# A nanobody against a copper chaperone

An aspartate sits near the end of a helix in our target, a copper chaperone from Erysipelotrichales, and the starting nanobody wraps a loop around it. Nearby lie a histidine-rich helix and a stretch of exposed backbone.

Target sequence, possibly one domain of the protein: MKLTTYTVEGMTCMHCVHHVTTALKEVPGVSDAKVSLAEKTALVSADETVGFAALKASVEDAGYQLIQK

Starting nanobody: QVQLVESGGGLVQAGGSLRLSCTASGRSLSDFAMAWFRQAPGKEREFLATVGKTRGTTYYMDSVKGRFTISRDKGKNTVYLQMDSLKPEDTAVYYCTAFNAVGGYEEYWGQGTQVTVSS

All structures and outcomes here are computed, so each verdict reflects a predicted interface score and not a measured affinity. Numbering runs sequentially along each chain, with no antibody scheme.

That aspartate is the target's Asp61, hydrogen-bonded by binder residues 53 to 55 in CDR2, the second binding loop. CDR3 lies along the target's Gly63, Tyr64 and Gln65. Each mutant is made from the working design, initially this nanobody, and replaces it only if superior by the score.

## The loops around target Asp61 and Gly63

Q: What happens with arginine in place of both Lys53 and Gly103?

A: Predicted binding is weaker. Lys53 hydrogen-bonds to the target's Glu60 backbone and Asp61, while the Gly103 backbone bonds to target Gln65. Arginine keeps the charge at 53, but the mutant cannot be placed reliably, so its contacts are unknown.

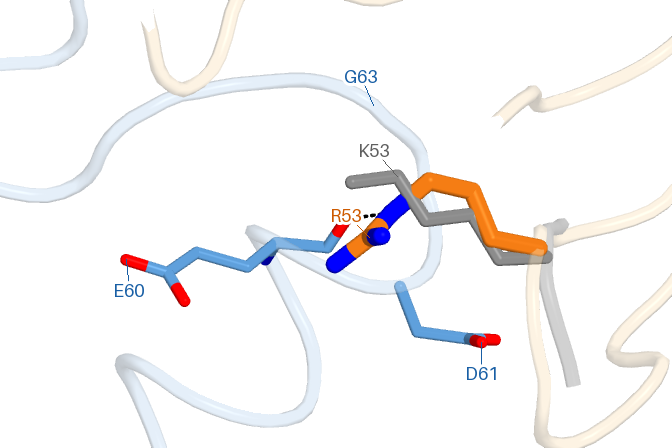
Arginine (orange) in place of Lys53 (gray), with target Glu60, Asp61 and Gly63 in blue. Each close-up shows one of several predicted models, with close polar atoms joined by dashes; only those that persist from model to model count as bonds in the text.

Q: What about valine in place of both Lys53 and Phe99?

A: This mutant is far inferior by the score, and its position is uncertain. Phe99 rests against target Gly63 and Tyr64. Valine may be too short to cover that patch, or to reach Glu60 as lysine does.

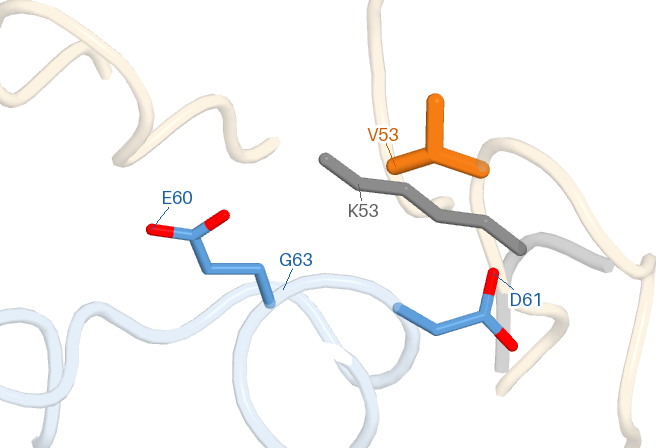
Valine in place of Lys53, near target Glu60 and Asp61.

Q: How does the design fare with tyrosine in place of Phe99 and lysine in place of Gly103?

A: It is inferior by the score. No dependable structure emerges, but burying a hydroxyl near target Gly63 could be costly, as could losing glycine's flexibility beside Gln65.

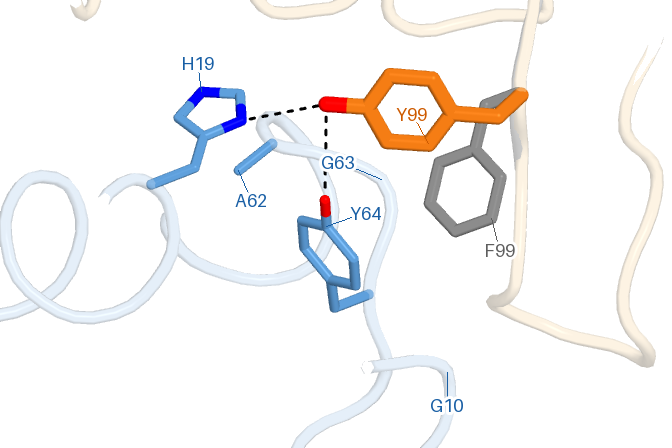
Tyrosine in place of Phe99, near target Gly63 and Tyr64.

Q: And glycine in place of Arg55, lysine in place of Tyr59 and tryptophan in place of Phe99?

A: Weaker binding is predicted. The original residues touch the target at Asp61, at His18 and His19, and at Gly63 and Tyr64, respectively. With all these patches altered and no trustworthy geometry, the cause stays open.

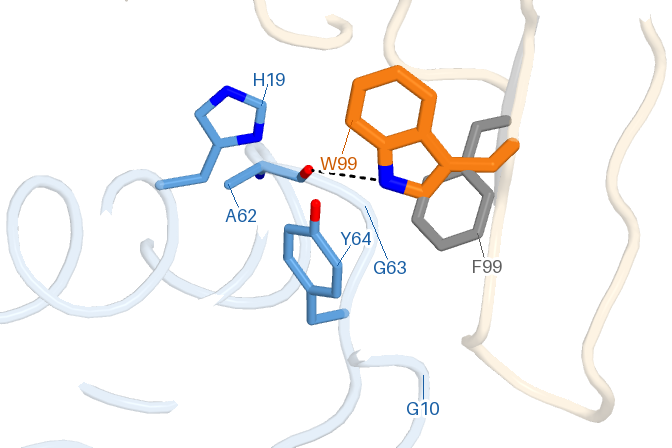
Tryptophan in place of Phe99, near target Gly63 and Tyr64.

## The histidine-rich helix

Q: What comes of tyrosine in place of Thr57 and phenylalanine in place of Tyr59?

A: The pair is inferior by the score. Tyr57 bonds to the target's His19 backbone and reaches Ala62, but gives up threonine's hydrogen bond to Glu26. Phe59 keeps target His18 and loses His19. New packing by the binder's Ala33 and Phe47 apparently does not compensate.

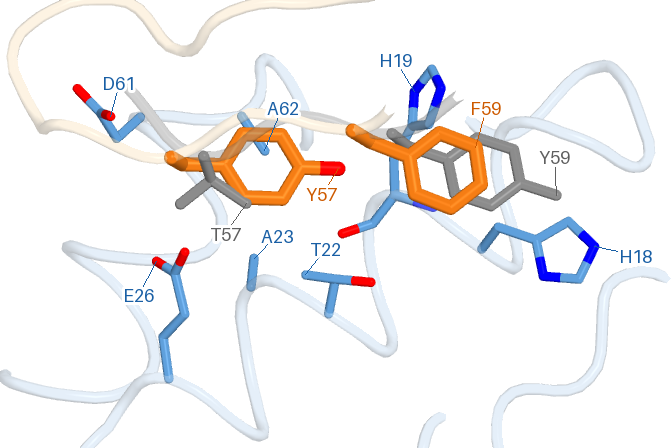
Tyrosine in place of Thr57 and phenylalanine in place of Tyr59, near target His18, His19 and Glu26.

Q: What about histidine in place of Thr50 and aspartate in place of Tyr59?

A: Predicted binding is stronger, and this becomes the working design. His50 retains contact with target His19, adds packing on Ala62 and bonds to that alanine's backbone. Asp59 hydrogen-bonds to target His18 and His19, where tyrosine only packed. A carboxylate is a natural partner for histidine, though either change could supply the gain.

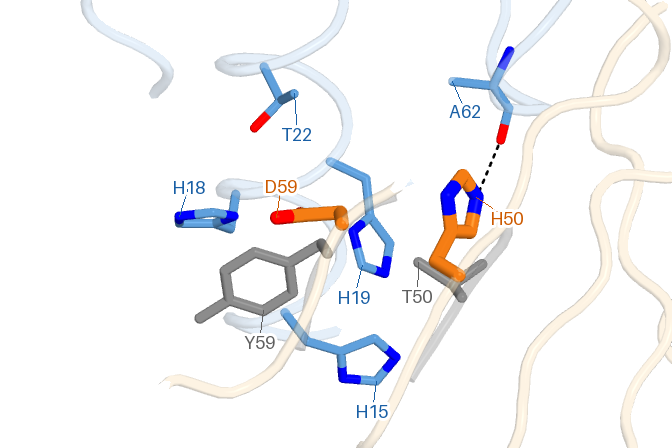
Aspartate in place of Tyr59 and histidine in place of Thr50, near target His18, His19 and Ala62.

Q: From there, what follows from phenylalanine in place of Thr57 and tyrosine in place of Asp59?

A: The mutant is inferior by the score. Phe57 lies against target Thr22, Ala23 and Glu26, and Tyr59 against His18 and Thr22. The hydrogen bonds to Glu26 and the histidines disappear, which may outweigh the added packing.

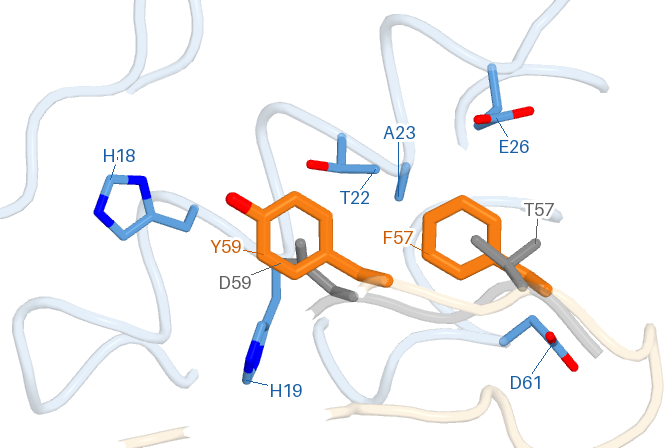
Tyrosine in place of Asp59 and phenylalanine in place of Thr57, near target His18, Thr22 and Glu26.

## Along the target's backbone, from Asp61 to Gln65

Q: What is the effect of asparagine in place of Arg55 and glutamate in place of Ala101?

A: Predicted binding is far weaker, with no clear docking position. Arg55 leans on target Ala57, Ser58 and Asp61, and Ala101 pairs backbone to backbone with Gly63. Making the binder more negative may be unfavorable beside this acidic surface.

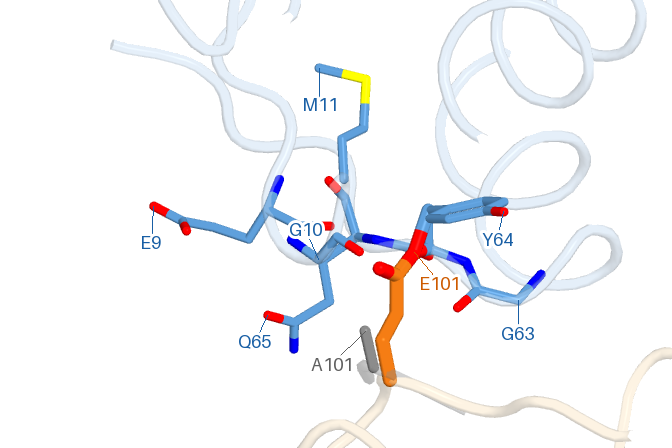
Glutamate in place of Ala101, near target Glu9, Gly63 and Tyr64.

Q: How about alanine in place of Gly52 and asparagine in place of Thr58?

A: This is inferior by the score. Ala52 presses on target Asp61, which glycine only grazes, while Asn58 loses a faint contact with Thr22. The binder's Ala101 gains packing on target Tyr64, but Lys53 loses a backbone bond to Asp61 and Arg55 leaves target Ala57. The added methyl may nudge the loop out of position.

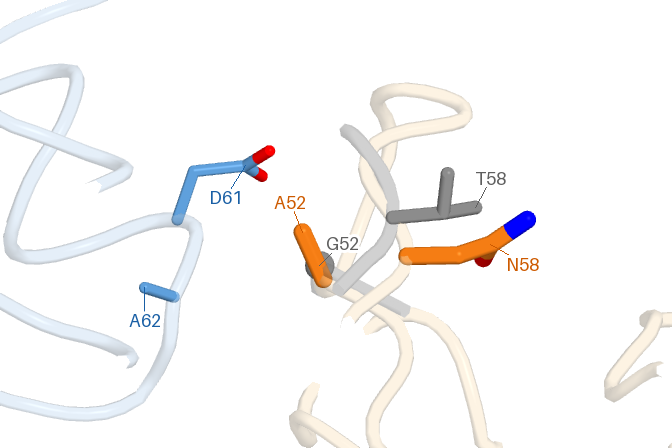
Alanine in place of Gly52 and asparagine in place of Thr58, with target Asp61 and Ala62.

Q: What happens with asparagine in place of Asp59 and isoleucine in place of Ala101?

A: Much weaker binding is predicted, and the complex is poorly defined. Asparagine removes the charge facing the target's histidines, while isoleucine might crowd the backbone pairing with Gly63.

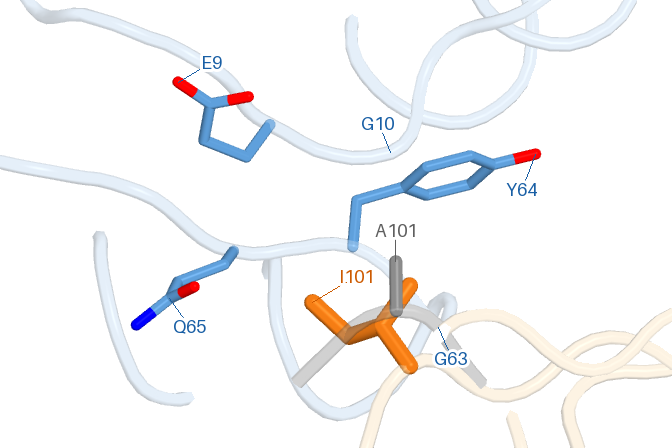
Isoleucine in place of Ala101, near target Gly63 and Tyr64.

Q: And isoleucine in place of Ala33, valine in place of Thr57 and phenylalanine in place of Tyr105?

A: The result is far inferior by the score. Ala33 sits against target Ala62, Thr57 bonds to Glu26, and Tyr105 brushes Gly10 and Thr12. Crowding at 33 or a lost hydroxyl could matter, but there is no reliable structure to check.

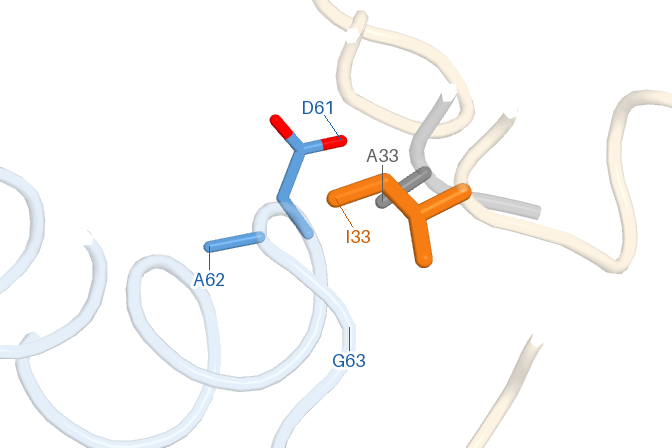
Isoleucine in place of Ala33, near target Asp61, Ala62 and Gly63.

Q: What about tyrosine in place of Phe99 with tryptophan in place of Val102?

A: Predicted binding is much weaker. Phe99 covers target Gly63 and Tyr64, and Val102 touches Glu60 and Gln65. Larger side chains may not fit, although their placement is unresolved.

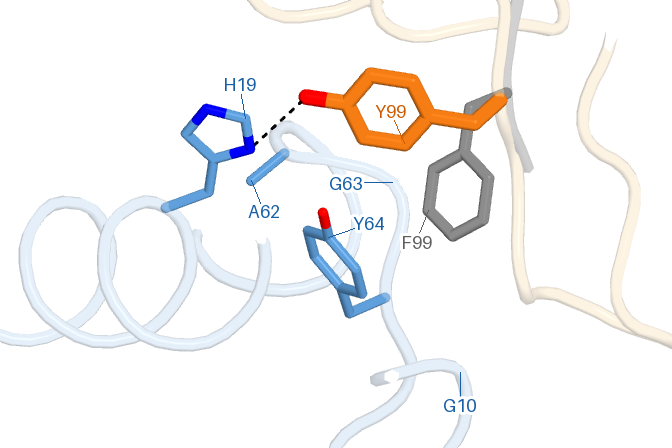
Tyrosine in place of Phe99, near target Gly10, Gly63 and Tyr64.

Q: What comes of valine in place of Ala33, threonine in place of His50 and glutamine in place of Phe99?

A: By the score, this is far inferior. The original residues together cover the target from Ala62 to Tyr64. Losing the rings may strip that cover, but the new contacts cannot be assigned.

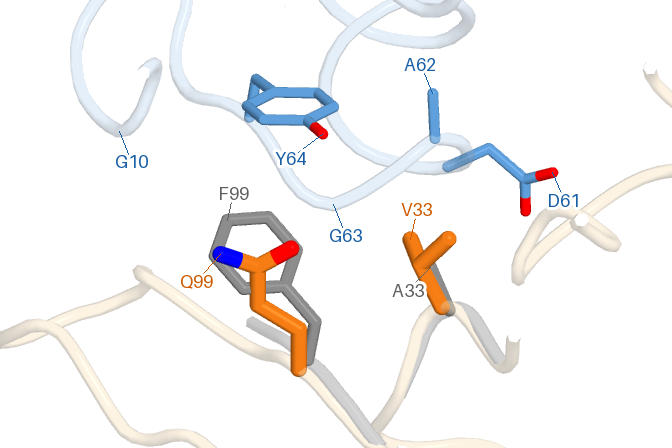
Glutamine in place of Phe99 and valine in place of Ala33, laid onto the working design's pose near target Ala62, Gly63 and Tyr64.

## CDR2 across the two helices

Q: How does the design respond to asparagine in place of Lys53 and histidine in place of Asp59?

A: Its predicted binding becomes far weaker, and its orientation uncertain. Asparagine may miss lysine's contacts with target Glu60, and histidine removes the carboxylate that engages His18 and His19.

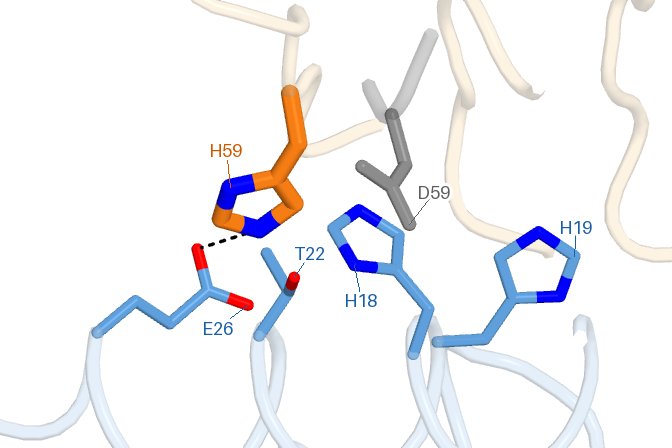
Histidine in place of Asp59, near target His18 and His19.

Q: What about threonine in place of His50, serine in place of Thr57 and tyrosine in place of Gly103?

A: The mutant is far inferior by the score. His50 and Thr57 bond to target Ala62 and Glu26, respectively, while Gly103 skims Gln65. Without a credible structure for the mutant, these contacts do not single out a cause.

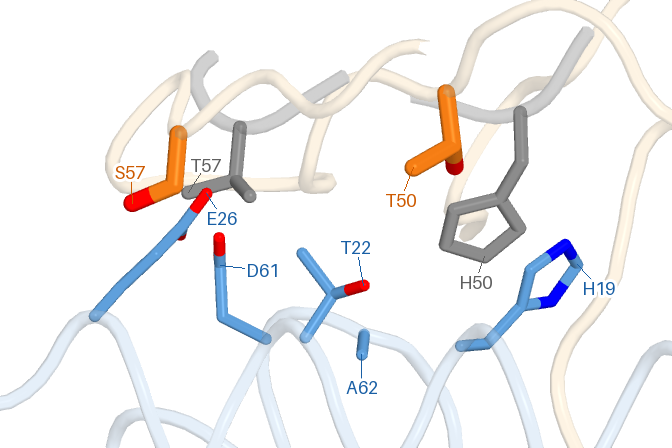
Threonine in place of His50 and serine in place of Thr57, near target His19, Glu26 and Ala62.

Q: And threonine in place of His50 with arginine in place of Lys53?

A: Far weaker binding is predicted, with no settled arrangement. Threonine probably gives up the bond to target Ala62, and arginine's broad tip may fit poorly beside Glu60 and Asp61.

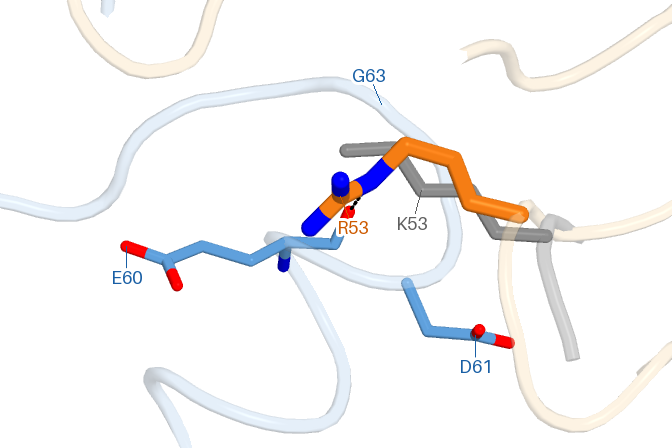
Arginine in place of Lys53, near target Glu60 and Asp61.

Q: What follows from tyrosine in place of both His50 and Arg55, plus isoleucine in place of Thr58?

A: This combination is far inferior by the score. His50 nestles against target His19 and Ala62, Arg55 lies along the Asp61 helix, and Thr58 hardly reaches Thr22. Bulky replacements could disturb that fit, though where they sit is unclear.

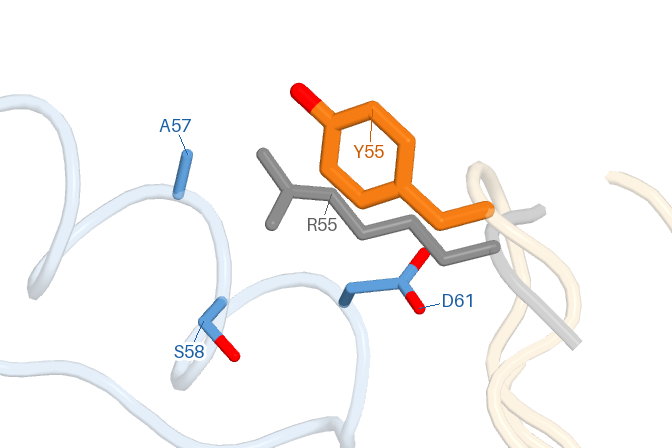
Tyrosine in place of Arg55, near target Ala57, Ser58 and Asp61.

Q: How about tyrosine in place of Lys53 and glutamine in place of Thr58?

A: Predicted binding is much weaker, and no convincing complex emerges. Since Thr58 makes so little contact, losing lysine beside the target's acidic Glu60 and Asp61 seems the likelier cause, but neither change is tested alone.

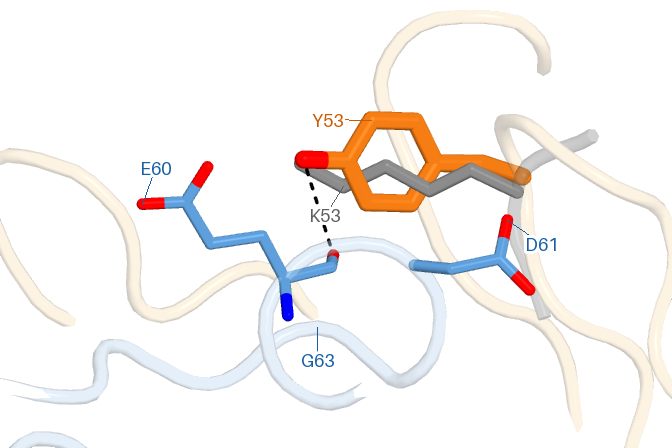
Tyrosine in place of Lys53, near target Glu60 and Asp61.

Q: What happens with isoleucine in place of Leu29, threonine in place of His50 and phenylalanine in place of Thr57?

A: Predicted binding is far stronger, and all three changes enter the working design. Phe57 trades threonine's bond with target Glu26 for packing across His19, Thr22, Ala23 and Ala62. Its backbone and that of Gly56 now bond to target Asp61. Thr50 keeps His19 but releases Ala62, and residue 29 has no lasting target contact before or after.

Some hydrogen bonds to the target go: Lys53 to Glu60, the Thr54 side chain to Asp61, and Asp59 to His19. Phe57 also appears in an inferior mutant, alongside His50 and Tyr59, so context seems to matter. The smaller Thr50 may leave room for the ring, and keeping Asp59 may help.

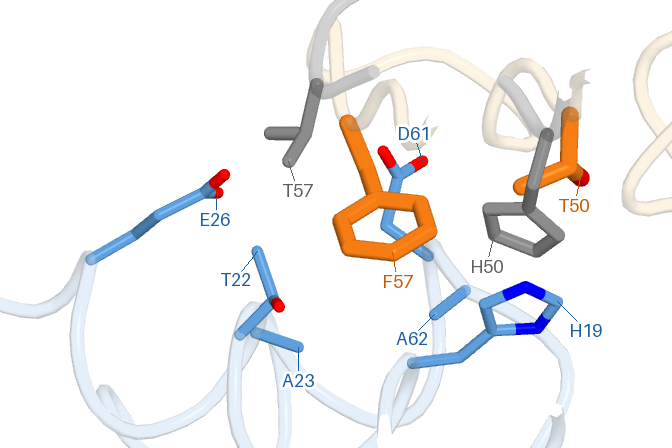
Phenylalanine in place of Thr57 and threonine in place of His50, near target His19, Thr22, Ala23, Asp61 and Ala62.

## The whole interface

This last mutant is the best overall, far superior to the start by the score. It carries isoleucine in place of Leu29, phenylalanine in place of Thr57 and aspartate in place of Tyr59, with position 50 back to threonine.

Final nanobody: QVQLVESGGGLVQAGGSLRLSCTASGRSISDFAMAWFRQAPGKEREFLATVGKTRGFTDYMDSVKGRFTISRDKGKNTVYLQMDSLKPEDTAVYYCTAFNAVGGYEEYWGQGTQVTVSS

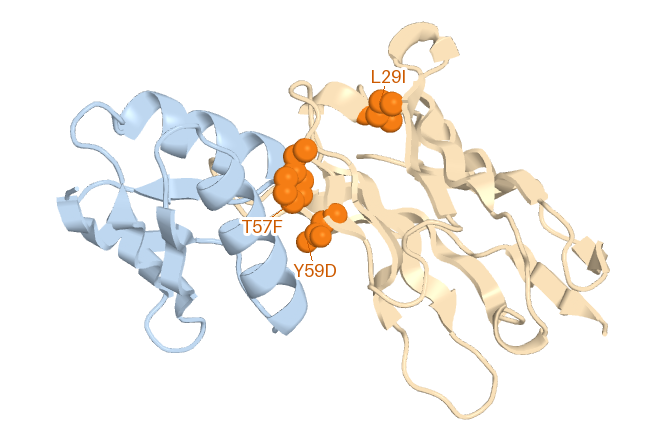
The final complex, with the target pale blue, the binder pale orange and side chains that differ from the start as orange spheres.

What does this target want? The predictions favor a CDR2 whose backbone, from 53 to 57, surrounds target Asp61, with Gly52, Lys53 and Arg55 retained. Facing the histidine-rich helix, they favor phenylalanine at 57 together with a small threonine at 50 and aspartate at 59, while framework Phe37 and Phe47 cover target His15. Along the target's Ala62 to Gln65, they favor phenylalanine at 99 and compact residues at 33 and 101 to 103.

The predictions argue against replacing Lys53, Arg55 or Phe99, removing the carboxylate at 59, or adding bulk where the backbones meet. Because every mutant combines changes, these cautions describe combinations more securely than any single residue.